# Fitting an antibody to the helices of YmgD

A cysteine marks the helical face of YmgD, an uncharacterized Escherichia coli protein, where this antibody Fv is modelled to sit. Every structure here, and every gain, loss or tie, is a computational estimate rather than a measurement.

Target: QDYNIKNGLPSETYITCAEANEMAKTDSAQVAEIVAVMGNASVASRDLKIEQSPELSAKVVEKLNQVCAKDPQMLLITAIDDTMRAIGKK

Starting antibody: VH: QVQLQESGPGLVKPSQTLSLTCSFSGFSLNNLFASVGWIRQPSGKGLEWLAHIYGNDAKLYNPSLKSRLTISKDTSKNQVSLKITSVTAADTAVYFCAHVESLGGYLDYWGQGTLVTVSS VL: DIQMTQSTSSLSASVGDRVTITCRASQSIDDNLNWYQQKPGKAVKLLIYYADRLQSGVPSRFSGSGSGTDYTLTISSLQQEDFATYFCQQDEDSPRTFGQGTKLEIK

Antibody residues carry HC (heavy chain) or LC (light chain), and unlabelled residues belong to the target. Numbering is sequential along each chain. Each variant is built on and compared with the incumbent, the best design so far, and its substitutions carry forward only where stated.

## The first HC loop and the LC rim

HC Asn30 grazes Lys25 and Ser28, and HC Asn31 rests on Ala24. Do HC Asn30Lys and HC Asn31Tyr improve predicted binding?

Prediction: No, binding is far worse. The tyrosine adds contact with Lys25, but HC Leu103 loses its backbone hydrogen bond to Asn65. Extra bulk, or positive charge near Lys25, may unsettle the loop.

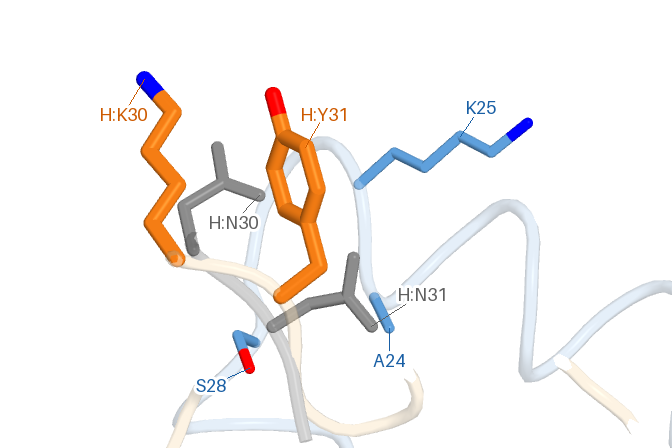
HC Asn30Lys and HC Asn31Tyr beside Ala24, Lys25 and Ser28, with old side chains gray, new ones orange and target residues blue. These views use one predicted model apiece and draw its polar contacts as dashes; the text goes by what most predictions agree on, which may be fewer bonds.

LC Tyr50 lies against Lys70, and LC Ser94 brushes Glu62. Is LC Tyr50Gln with LC Ser94Ala better, worse or a tie?

Prediction: A tie. The glutamine settles on Ala69 and the alanine still brushes Glu62, suggesting that this rim can do without the ring.

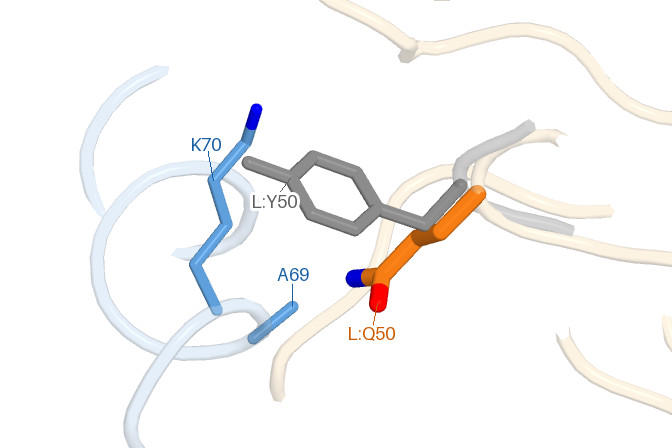
LC Tyr50Gln beside Ala69 and Lys70.

HC Asn31 touches Ala24, while HC Leu32 covers Val31 and Ala32 and bonds through its backbone to Ser28. Would HC Asn31His with HC Leu32Thr make a stronger or weaker candidate?

Prediction: Neither; it seems equivalent. The histidine hydrogen-bonds to Asn21, and the threonine adds bonds to Ser28. These may only repay the cost of stripping water from polar groups.

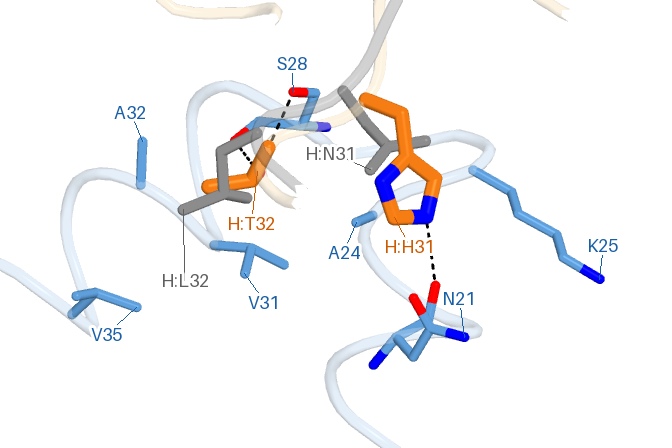
HC Asn31His and HC Leu32Thr with Asn21, Ser28, Val31 and Ala32.

## The HC loops along the helices

HC Tyr54 spans Ala58, Val61 and Glu62. HC Leu103 sits against Asn21 and Cys68, its backbone bonded to Asn65. Could HC Tyr54Arg with HC Leu103His boost modelled affinity?

Prediction: No, it likely reduces binding sharply. No reliable pose emerges. Making two packing residues more polar plausibly removes hydrophobic anchoring, though their effects cannot be separated.

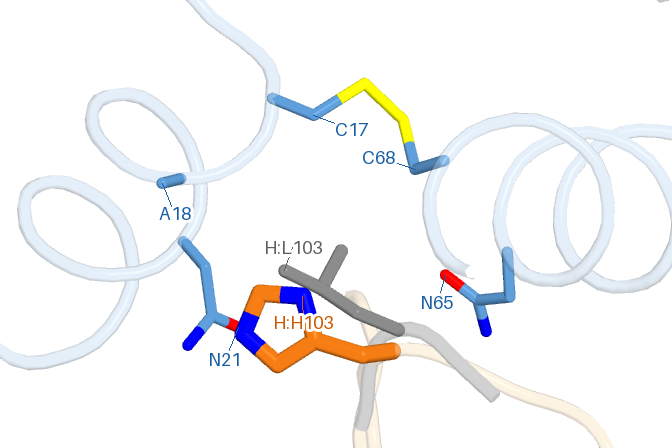
HC Leu103His with Cys17, Asn21, Asn65 and Cys68.

HC Asn31 contacts Ala24, and HC Leu103 contacts Asn21 and Cys68. Do HC Asn31Glu and HC Leu103Phe strengthen computed binding?

Prediction: No, binding gets weaker. The glutamate shifts to Lys25 and the ring reaches Cys17 and Ala69, but HC Phe33 leaves Ala20. The larger side chain may displace neighbouring contacts.

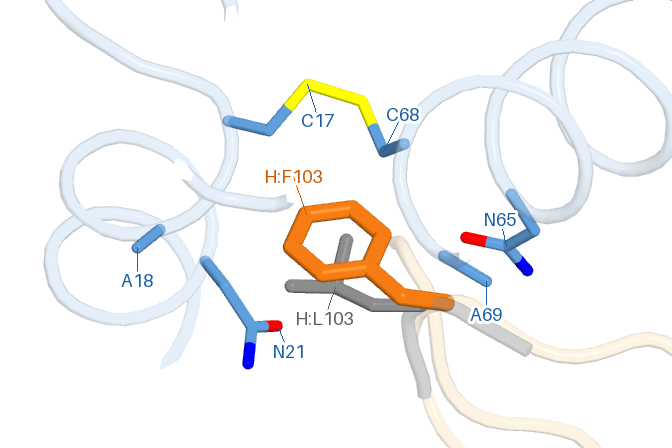
HC Leu103Phe among Cys17, Asn21, Cys68 and Ala69.

HC Tyr54 covers Ala58, Val61 and Glu62, while HC Leu60 meets Glu55, Ala58 and Lys59. Do HC Tyr54Ala and HC Leu60Lys improve expected binding?

Prediction: No, binding is far worse. The antibody has no dependable placement. Alanine removes the ring's packing surface, and lysine might be repelled by Lys59.

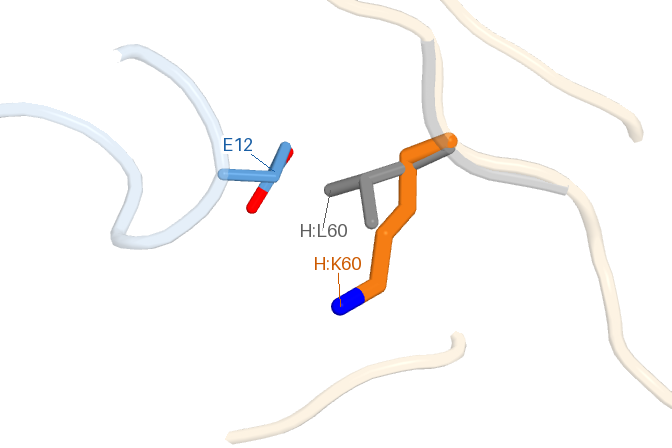
HC Leu60Lys near Glu12, with the old binder laid onto the new pose.

HC Ser102 hydrogen-bonds to Asn21, and HC Leu103 nestles against Asn21 and Cys68. Does HC Ser102Gly with HC Leu103Ile rate better, worse or a tie?

Prediction: Worse. Isoleucine keeps the packing and adds Cys17, but the pair's hydrogen bonds to Asn21 and Asn65 disappear. Those losses, or glycine's flexibility, could be responsible.

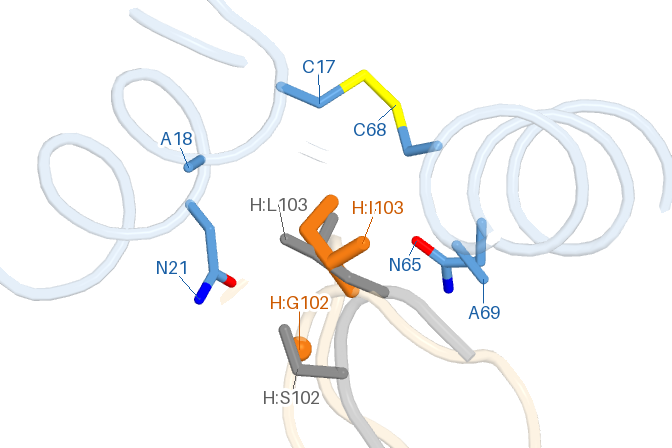
HC Ser102Gly and HC Leu103Ile with Cys17, Asn21, Asn65 and Cys68.

## The charged edge and loop supports

LC Arg53 bonds to the backbone of Ala69 and Lys70, and LC Arg96 forms a salt bridge with Glu62. Would LC Arg53Tyr with LC Arg96Lys be a stronger or weaker candidate?

Prediction: Weaker, it seems. The lysine keeps the bridge, but the tyrosine finds no lasting contact and LC Asp30 loses its bridge to Lys70. Lysine may also be an imperfect substitute for arginine's broad hydrogen-bonding group.

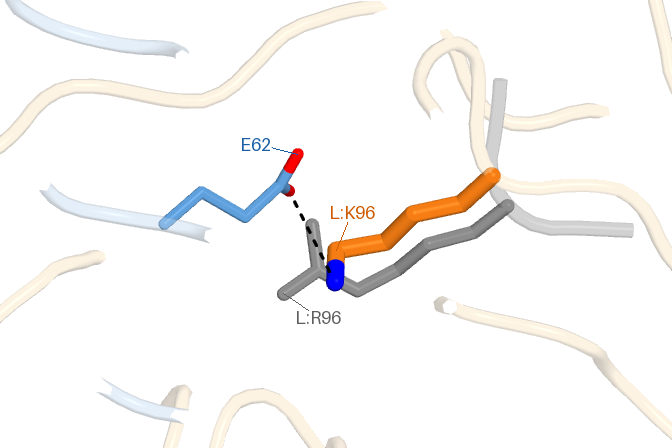
LC Arg96Lys beside Glu62.

Neither HC Ala34 nor HC Val100 consistently touches the target. Could HC Ala34Ser with HC Val100Ile raise predicted affinity?

Prediction: No, binding likely stays level. Neither replacement engages the target, which probably explains the tie, although nearby backbone hydrogen bonds rearrange.

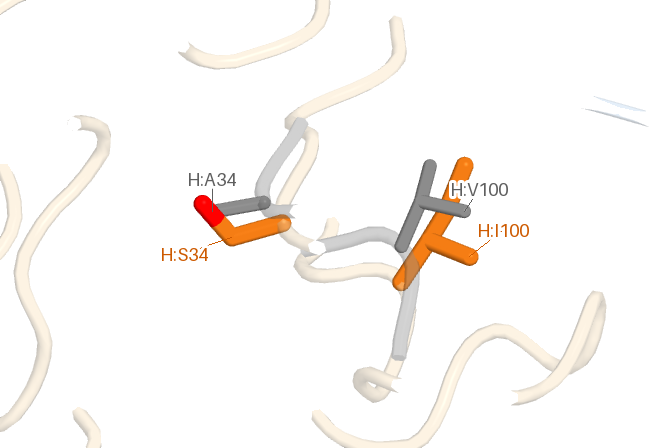
HC Ala34Ser and HC Val100Ile, with no target residue close enough to draw.

HC Gly105 has no stable target contact, and LC Asn32 just reaches Gln66. Do HC Gly105Gln and LC Asn32Glu strengthen modelled binding?

Prediction: No, binding weakens. The glutamine meets Glu62, Asn65 and Gln66, and the glutamate pairs with Lys70. However, HC Leu103 loses its bond to Asn65 and LC Glu92 its bridge to Lys63, possibly through crowding.

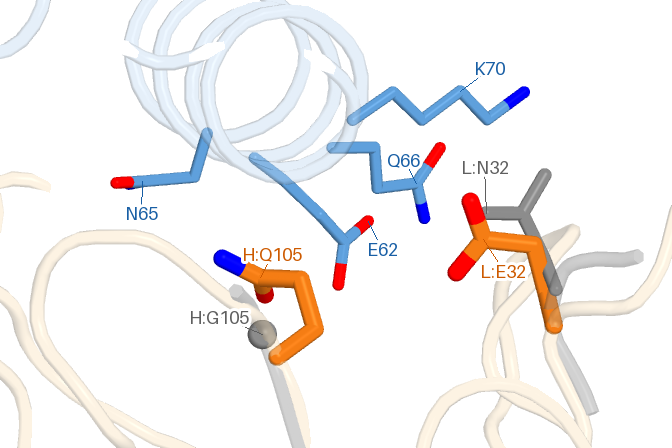
HC Gly105Gln and LC Asn32Glu with Glu62, Asn65, Gln66 and Lys70.

## The surface around Asn21

HC Asn30 skims Lys25 and Ser28, while HC Leu103 leans on Asn21 and Cys68. Do HC Asn30Asp and HC Leu103Phe improve computed binding?

Prediction: No, it binds worse. The aspartate's backbone bonds to Ser28, and the ring again reaches Cys17 and Ala69. Once more HC Phe33 leaves Ala20, which points toward the ring being too large without isolating its effect.

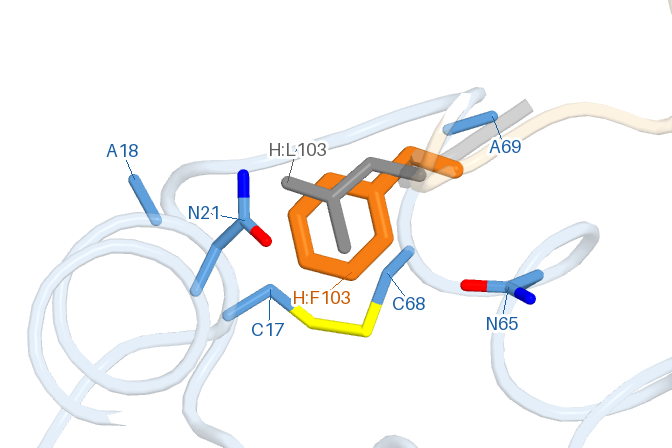
HC Leu103Phe with Cys17, Asn21, Asn65, Cys68 and Ala69.

HC Phe33 lodges among Ala20, Asn21, Ala24, Val31 and Leu64, whereas HC Lys59 only grazes Glu55 and Ala58. Is HC Phe33Val with HC Lys59His better, worse or a tie?

Prediction: Far worse. The complex has no trustworthy arrangement. Valine is probably too short to fill the ring's largely nonpolar seat.

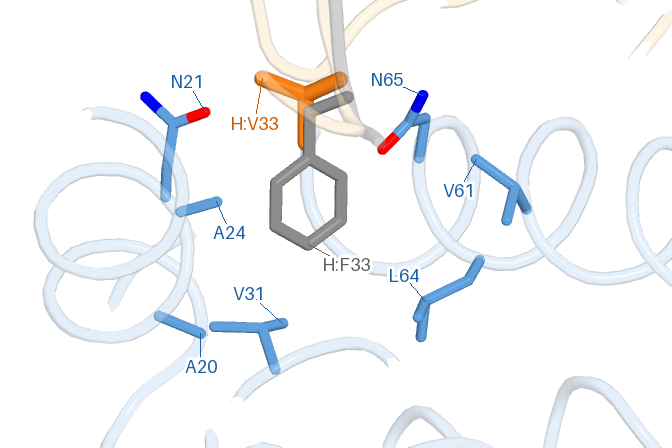
HC Phe33Val among Ala20, Asn21, Ala24, Val31 and Leu64.

HC Phe33 occupies that same seat, and LC Arg96 pairs with Glu62. Would HC Phe33Val with LC Arg96Asn be a stronger or weaker candidate?

Prediction: Much weaker, it seems. Again the pose is uncertain. The shared valine is the natural suspect, though asparagine also removes the charge facing Glu62.

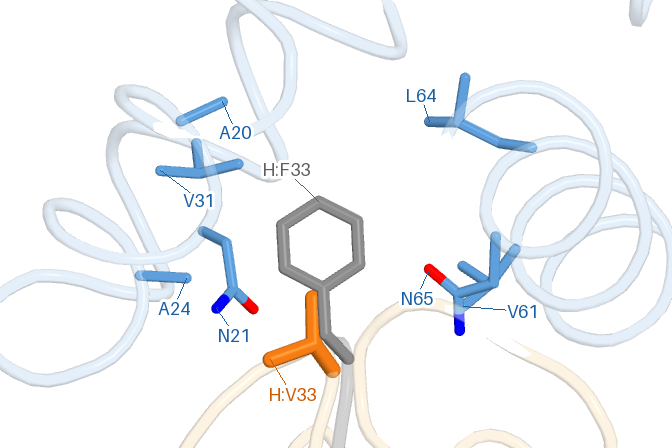
HC Phe33Val with Ala20, Val31, Val61 and Leu64.

## The valine patch and the Gln66 edge

HC His52 lightly touches Glu62, and LC Arg53 bonds to the backbone of Ala69 and Lys70. Could HC His52Asn with LC Arg53Gln boost expected affinity?

Prediction: No, binding likely stays level. The asparagine still grazes Glu62, the glutamine loses the backbone bonds, and LC Asp30 loses its Lys70 bridge. These rim contacts appear dispensable, so their loss alone hardly explains the earlier LC Arg53Tyr variant.

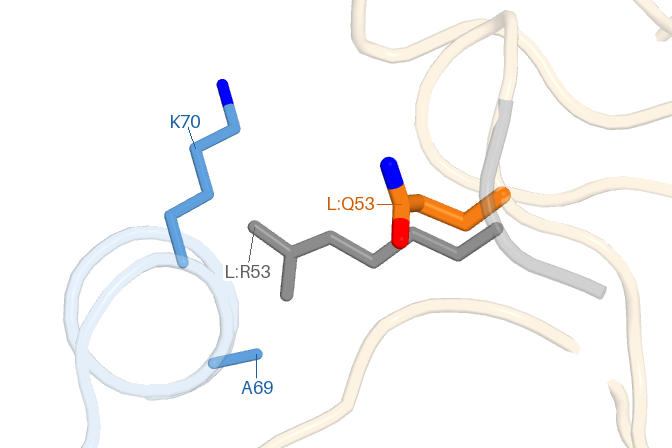
LC Arg53Gln near Ala69 and Lys70.

HC Leu32 rests on Val31 and Ala32, and LC Glu92 bridges to Lys63. Do HC Leu32Phe and LC Glu92Tyr strengthen predicted binding?

Prediction: Yes, binding strengthens, and this variant becomes the incumbent. The phenylalanine keeps leucine's contacts and extends to Val35 and Val61, while the tyrosine trades the bridge for a backbone bond to Gln66. Fuller coverage of the nonpolar patch is a plausible cause, though the substitutions come together.

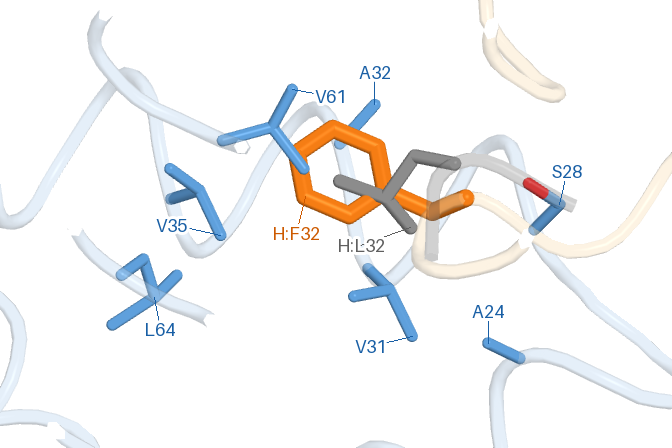
HC Leu32Phe against Val31, Ala32, Val35 and Val61.

HC Ser102 bonds to Asn21, and the backbone of LC Tyr92 to Gln66. Do HC Ser102Asn and the reversion LC Tyr92Glu improve modelled binding?

Prediction: Yes, slightly, and both carry forward. The asparagine keeps the Asn21 bond, and the Lys63 bridge returns. Either could help, and the tyrosine appears unnecessary for staying ahead of the start.

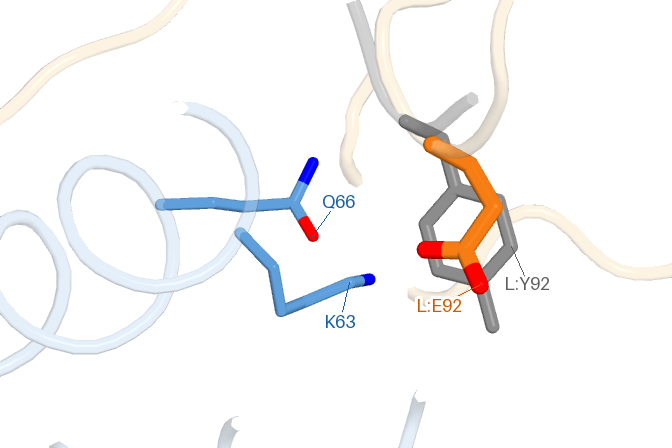
LC Tyr92Glu beside Lys63 and Gln66.

HC Gly104 brushes Asn65 and Ala69, and LC Asn32 skims Gln66 and Lys70. Is HC Gly104Asn with LC Asn32Arg better, worse or a tie?

Prediction: Slightly better, and both are kept. HC Asn104 makes only glancing contact, while its neighbour HC Asn102 now presses against Asn21. The arginine lies along Gln66 and bonds to its backbone, perhaps outweighing repulsion from nearby Lys70.

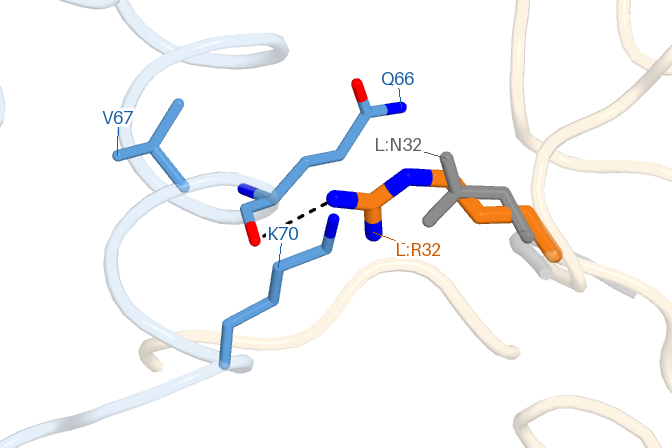
LC Asn32Arg with Gln66, Val67 and Lys70.

## The whole interface

The best design overall carries HC Leu32Phe, HC Ser102Asn, HC Gly104Asn and LC Asn32Arg, and is predicted to bind far better than the start.

Final antibody: VH: QVQLQESGPGLVKPSQTLSLTCSFSGFSLNNFFASVGWIRQPSGKGLEWLAHIYGNDAKLYNPSLKSRLTISKDTSKNQVSLKITSVTAADTAVYFCAHVENLNGYLDYWGQGTLVTVSS VL: DIQMTQSTSSLSASVGDRVTITCRASQSIDDRLNWYQQKPGKAVKLLIYYADRLQSGVPSRFSGSGSGTDYTLTISSLQQEDFATYFCQQDEDSPRTFGQGTKLEIK

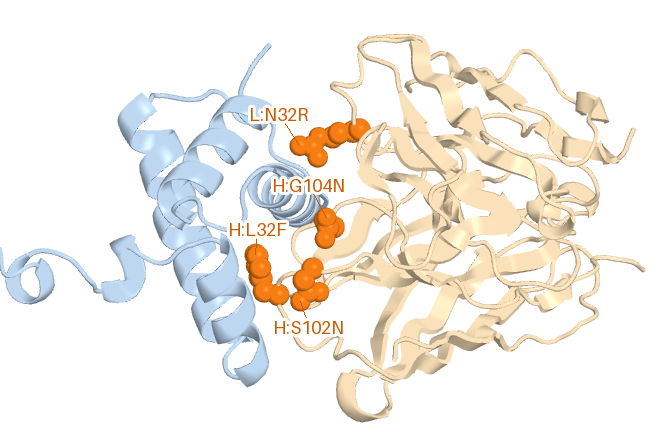
The final complex, with the target pale blue, the binder pale orange and side chains that differ from the start as orange spheres.

The predictions favor an aromatic core, with HC Phe33 seated among Ala20, Ala24, Val31 and Leu64, and HC Phe32 reaching Val35 and Val61. They also favor keeping HC Tyr54 and HC Leu60 along the helix bearing Glu62, and the medium-sized aliphatic HC Leu103 against Cys17 and Cys68.

Around that core, the favored design uses polar partners: HC Asn102 for Asn21, LC Arg96 for Glu62, LC Arg32 for Gln66, and backbone hydrogen bonds to Asn65. LC Tyr50 and LC Arg53 appear more negotiable, since variants with glutamine at either position tie.

Because substitutions come in pairs, advice on single positions remains an inference. The predictions disfavor shrinking HC Phe33, replacing HC Tyr54 with alanine or arginine, and exchanging HC Leu103 for histidine, phenylalanine or isoleucine. Added contacts alone do not ensure a predicted gain, particularly when they disturb those already in the core.